Scientist: This site on HicB from Eubacterium callanderi combines acidic helices, an exposed strand edge and some hydrophobic side chains. How can a nanobody cover so many charged and polar groups that water already satisfies?

The target sequence is: MSNVMNYKGYFSKPEMSLEDGILYGKIEGINDLITFEGETIAELKEAFIEAVDDYLDYCEEIGKEADKVYKGTFNVRISPDLHKKAANLALKCSTTLNKIVEKSIESFVQSYDEFNNYRNSMLYNCAQKEVYDQTLEMWGKDVSYVQTLFNYGNNIGLRSL

The starting nanobody is: QVQLVESGGGSVQAGGSLRLSCVASGDISSTYRLGWFRQAPGKEREGVAALTASGRSRYYADSVKGRFTVSLDNAKNTVYLQMNSLKPEDTALYYCAARASKRYVSSDPPKSNYWGQGTQVTVSA

Backbone model:
Amino acid sequence: MSNVMNYKGYFSKPEMSLEDGILYGKIEGINDLITFEGETIAELKEAFIEAVDDYLDYCEEIGKEADKVYKGTFNVRISPDLHKKAANLALKCSTTLNKIVEKSIESFVQSYDEFNNYRNSMLYNCAQKEVYDQTLEMWGKDVSYVQTLFNYGNNIGLRSL
Amino acid sequence: QVQLVESGGGSVQAGGSLRLSCVASGDISSTYRLGWFRQAPGKEREGVAALTASGRSRYYADSVKGRFTVSLDNAKNTVYLQMNSLKPEDTALYYCAARASKRYVSSDPPKSNYWGQGTQVTVSA
Repeated sequence: MSNVMNYKGYFSKPEMSLEDGILYGKIEGINDLITFEGETIAELKEAFIEAVDDYLDYCEEIGKEADKVYKGTFNVRISPDLHKKAANLALKCSTTLNKIVEKSIESFVQSYDEFNNYRNSMLYNCAQKEVYDQTLEMWGKDVSYVQTLFNYGNNIGLRSL
Repeated sequence: QVQLVESGGGSVQAGGSLRLSCVASGDISSTYRLGWFRQAPGKEREGVAALTASGRSRYYADSVKGRFTVSLDNAKNTVYLQMNSLKPEDTALYYCAARASKRYVSSDPPKSNYWGQGTQVTVSA
């Protein structure tokens, strides 16, 4: 989301009220409600930073633990077949389902950034396109092959996926 | 020095509304945050709602968000707390508070806070 402000682990998406002639926002992903506003983008960014700092200061002052935006716990729903495969993989690797899911998310997020960076540079080097296409083809082809790449990354340092 | 005087407390039935007022006087230009705290019998004092003196940001505790609105009338130096959809759990002594200096722009945290004497709000079932 290209339109998101971030500060000290909190974020907000700006909104506009044409009727009132203001920009406004709220801090997302926390239980408490914190809203802020400004007449310009610069003022809105300042208001956001002040709102976060004031919230953290307020929590410290009153002894309240500030809400964390990203607690690491959330609910997901996946296909029963995928759930079974992930649970079986956890047994095979002598780990937990939680760790399999966490590693899977980490790998996807890292690969997404590397994929975008690689794609953006593809016009500079045609030889890299062939390697890129081969990597994409291998990415999800065979569970055994994907598992081999996973083990390779664990043992000697993971290259880009 | 800042003096704060609350008014508007009273008794209402659940689902009702009240509007609290807090008139600020004295050296008001030095305040960064104006707001409301409450303390029910046998409980810790908790923050309810606040706004920065600039009026640019507002805070609401999870327990009151969507029901309470804080506002500032600069001409009257008055902070309001509009309390709607009141619940018995909102019964408490409500305090107006002001923070005298910006903590997050200073290397030394400020310790000056100003408090009113409180106004009682009672919500019957």

Colleague: It has to offer them replacement partners. All structures and outcomes here are computed, with none measured experimentally. Numbering runs sequentially along each chain, without an antibody scheme, and each mutation is made on the best design so far, the incumbent.

Scientist: Describe the change in predicted affinity resulting from R33K, in the binder's CDR1.

Colleague: Predicted affinity falls sharply. Arginine forms salt bridges with target D54, D57 and E61 and rests against Y58, whereas lysine only grazes D54. The charge is unchanged, so arginine's reach and broad guanidinium group probably matter.

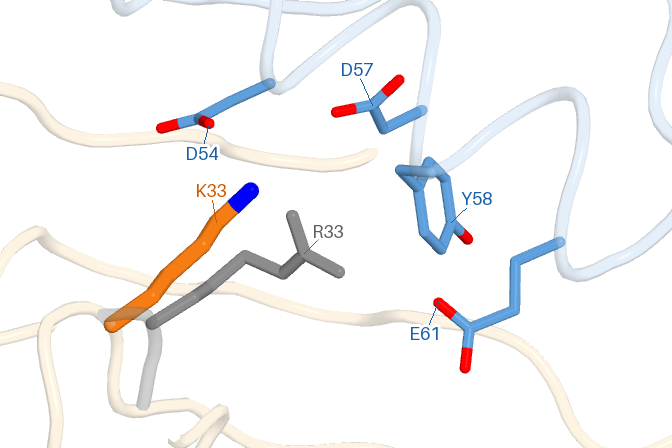
R33K is shown with the old side chain gray, the new one orange, and target D54, D57, Y58 and E61 blue. The close-ups each come from a single predicted structure, whose polar contacts are dashed; the description keeps to bonds found in a majority of the models.

Scientist: Could R103V, in CDR3, give the binder a tighter hold?

Colleague: No, a much looser predicted hold. Arginine only brushes target D57, yet the valine design cannot be placed reliably. That faint contact doesn't explain so large a loss.

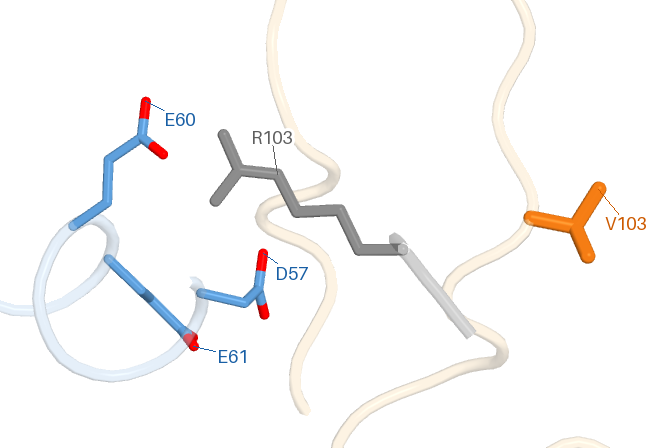
R103V is shown with target D57, E60 and E61.

Scientist: Which direction does binding move with R103H?

Colleague: Downward, in the prediction. Histidine settles against target D53, but the binder shifts, and its R33 loses the salt bridges to target D57 and E61. Both replacements at 103 remove a positive charge, which may be useful near this acidic surface.

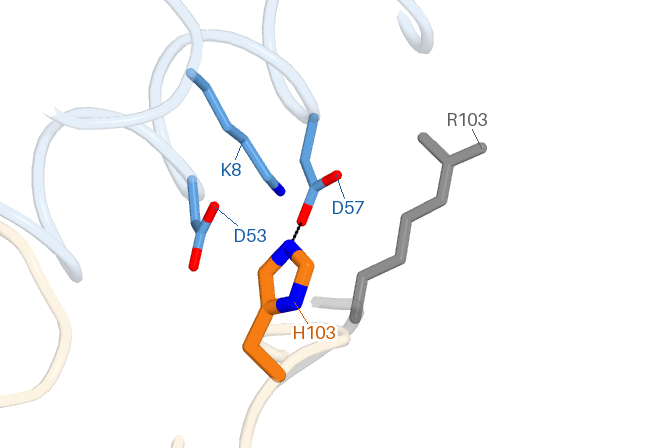
R103H is shown with target K8, D53 and D57.

Scientist: Evaluate the effect of R33H on affinity.

Colleague: Predicted affinity decreases greatly, and no dependable binding arrangement emerges. Histidine is shorter and mostly neutral, so it presumably cannot replace arginine among the target's carboxylates.

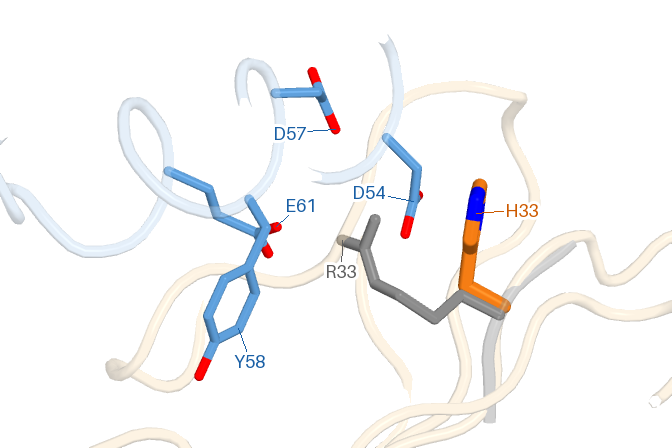
R33H is shown with target D54, D57, Y58 and E61.

Scientist: How does predicted affinity change with R58T, in CDR2?

Colleague: It falls steeply. Threonine keeps the backbone pairing with target T35 and adds another hydrogen bond to it, but the salt bridge to target E37 disappears. A neutral hydrogen bond seems a poor exchange for that charge pair.

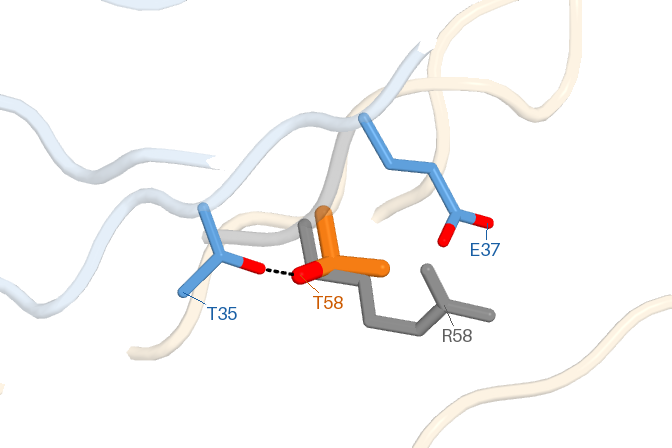
R58T is shown with target T35 and E37.

Scientist: Could N113Y, in CDR3, tighten the hold?

Colleague: Yes, a tighter hold is predicted, and this becomes the incumbent. Asparagine's hydrogen bond to target E61 gives way to tyrosine lying against that residue. Elsewhere, binder T52 and S54 gain hydrogen bonds to target E50, and binder S57 gains one to the backbone of target A47. These gains may outweigh the losses, which include binder R33's bridges to target D57 and E61.

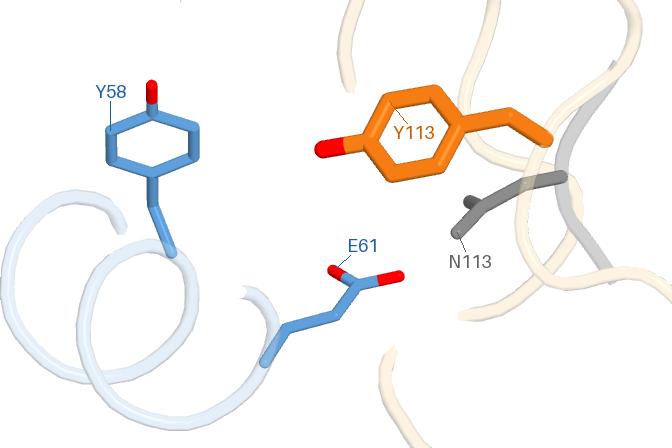
N113Y is shown with target Y58 and E61.

Scientist: Which way does binding move with R58A?

Colleague: Far downward, as modelled. The incumbent's arginine pairs with target T35 through its backbone and E37 through its side chain. Alanine cannot form that salt bridge, which may be why the design finds no convincing position.

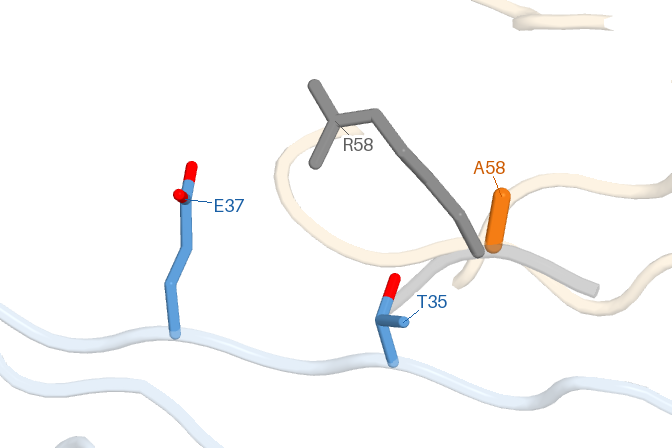
R58A is shown with target T35 and E37.

Scientist: Evaluate the effect of S57V, in CDR2.

Colleague: Computed affinity decreases greatly, and the binder's placement becomes uncertain. Serine sits against target A51 and hydrogen-bonds to the backbone of A47. Valine lacks the hydroxyl, and its branched shape may crowd the helix.

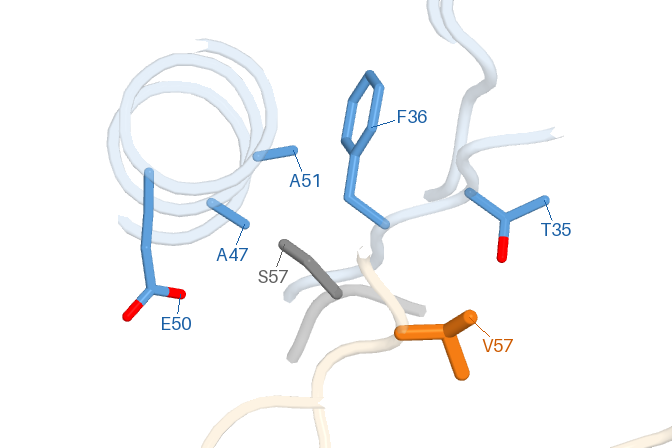
S57V is shown with target T35, F36, A47, E50 and A51.

Scientist: Describe what R33E does to predicted affinity.

Colleague: It falls sharply, leaving no trustworthy model of the complex. The incumbent's arginine bridges to target D54 and lies against Y58. Glutamate reverses the charge and would likely repel D54.

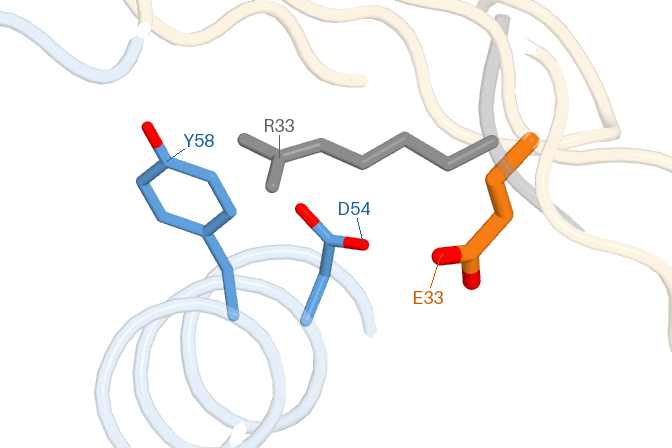
R33E is shown with target D54 and Y58.

Scientist: Could S107P, in CDR3, give a tighter hold?

Colleague: Yes, the predicted hold is tighter, so S107P joins N113Y in the incumbent. Neither serine nor proline makes a lasting contact with the target, so the contacts don't explain it. Proline restricts the backbone and might steady the loop in a useful shape.

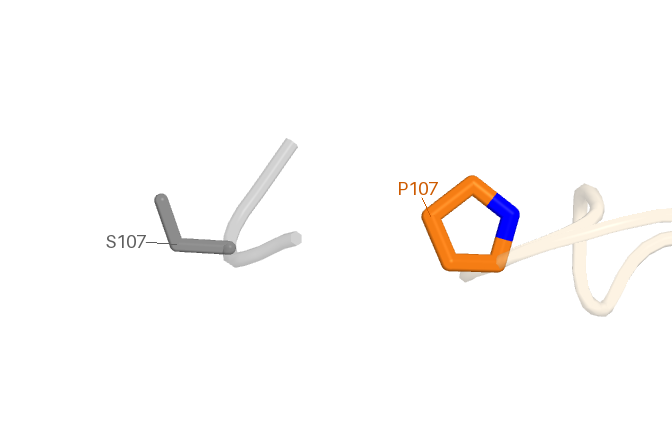
S107P is shown with no target residue close enough to draw.

Scientist: Which direction does binding move with R58A on this incumbent?

Colleague: Far downward again in the prediction, with no reliable placement. The proline apparently cannot compensate for removing the arginine that pairs with target E37.

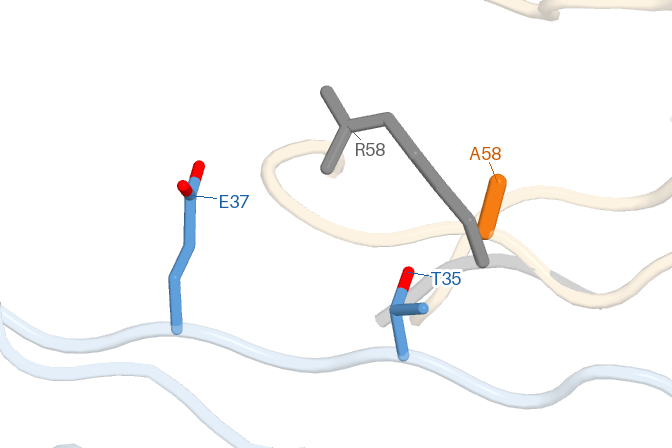
R58A is shown with target T35 and E37.

Scientist: Evaluate the effect of T52K, in CDR2.

Colleague: Predicted affinity decreases greatly. Threonine hydrogen-bonds to target E50 and nestles against E50 and D54. Lysine gives up E50 and bridges to D54, while binder R33 loses its grip on D54 and gains a bridge to target E61. The added charge seems to compete for a partner already taken.

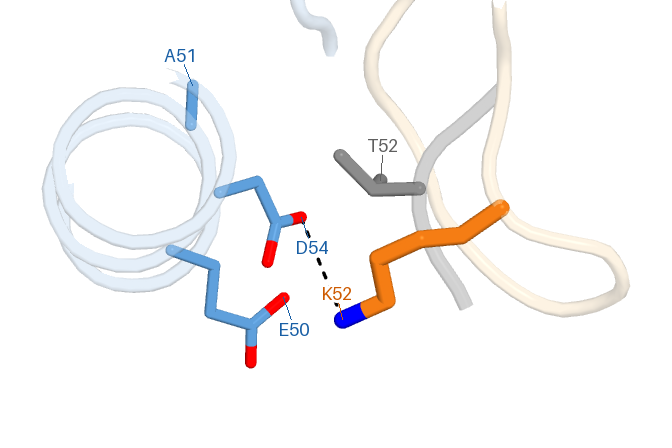
T52K is shown with target E50, A51 and D54.

Scientist: What change in predicted affinity follows R33A?

Colleague: It falls a long way. The binder adopts a different orientation, with alanine just skimming target T35. A methyl group offers little to replace arginine's contacts with target D54 and Y58, which probably help orient the binder.

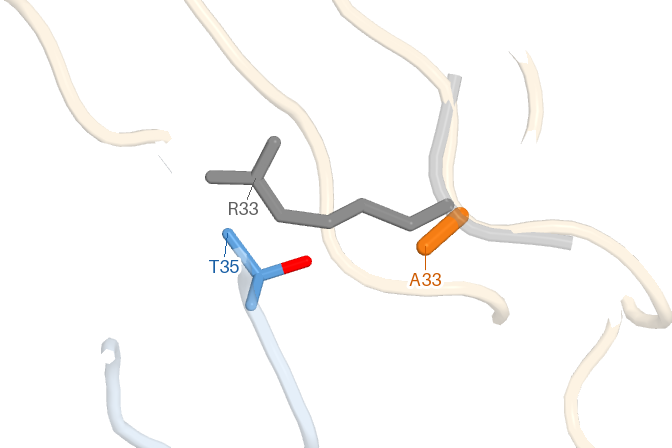
R33A is shown with target T35.

Scientist: Could R58Q strengthen the hold?

Colleague: No, a far looser hold is expected. Glutamine preserves the backbone bond to target T35 but loses the salt bridge to E37. Being long and polar appears insufficient without the charge.

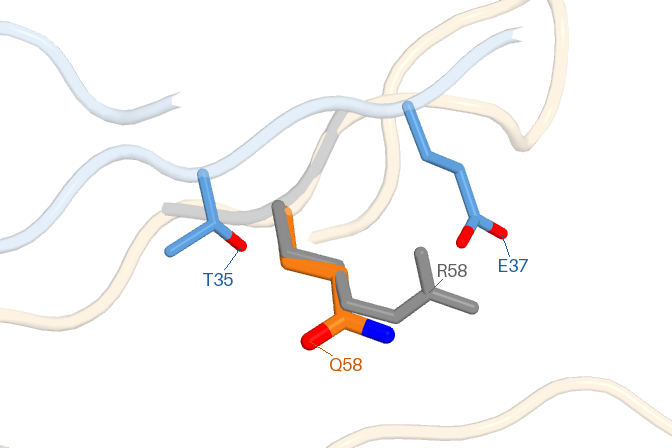
R58Q is shown with target T35 and E37.

Scientist: Which way does binding move with S57G?

Colleague: Steeply downward, as computed. Serine fits against target F36 and A51 and bonds to A47's backbone. With glycine the binder sits differently, and this position only brushes target Y24. Valine and glycine both lack the hydroxyl, suggesting that it matters.

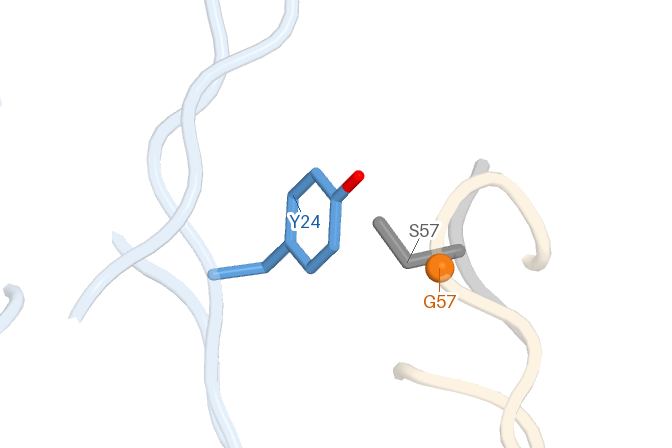
S57G is shown with target Y24.

Scientist: Evaluate the effect of R33S on affinity.

Colleague: Modelled affinity decreases greatly. Where arginine engages target D54 and Y58, serine makes no persistent contact. The binder shifts and its R99 picks up D54, but its T52 loses the hydrogen bond to target E50, and its S57 and Y59 lose some packing. Another arginine reaching D54 seems no substitute.

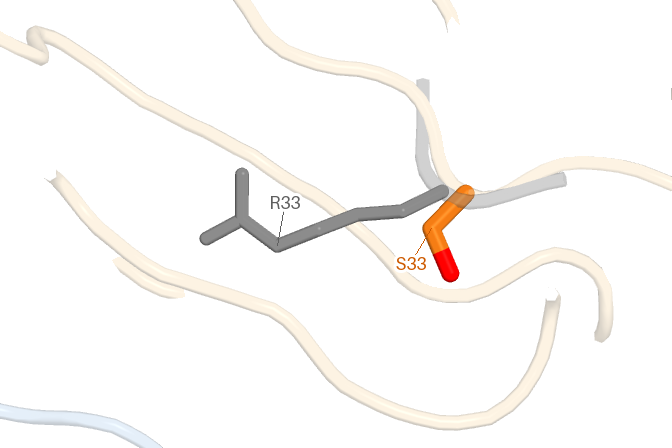
R33S is shown with no target residue close enough to draw.

Scientist: Which design is best overall?

Colleague: N113Y+S107P, which is predicted to bind far better than the start, with a confidently modelled interface.

Its sequence is: QVQLVESGGGSVQAGGSLRLSCVASGDISSTYRLGWFRQAPGKEREGVAALTASGRSRYYADSVKGRFTVSLDNAKNTVYLQMNSLKPEDTALYYCAARASKRYVSPDPPKSYYWGQGTQVTVSA

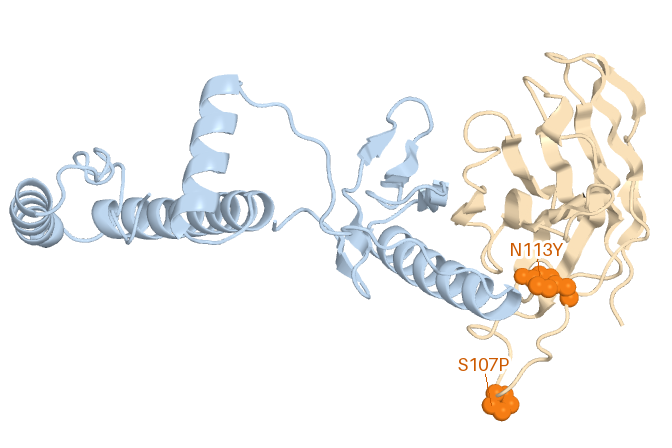
The final complex is shown with the target pale blue, the binder pale orange and the N113Y+S107P side chains as orange spheres.

Scientist: What does this target want from a binder?

Colleague: The predictions favor backbone pairing along the strand edge, with binder R56, R58 and Y60 meeting target E37, T35 and L33. Around that, they favor well-placed arginines: binder R33 against target D54 and Y58, binder R58 at target E37, and binder R103, which bridges to target E46 and D53 in the final model.

Close to the helix, they favor small hydroxyl-bearing side chains, with binder T52 bonding to target E50 and binder S57 to target A47's backbone. Binder Y59 covers target I34, Y55 and Y58, though no mutation tests it. In CDR3, tyrosine is preferred at 113, where it ends up hydrogen-bonding to target E61, and proline at 107, away from direct contact.

The predictions argue against replacing arginine at binder 33, 58 or 103, even with lysine at 33, against removing the hydroxyl at 57, and against lysine at 52. Even on this acidic surface, positive charge appears to help only where it fits without displacing existing partners.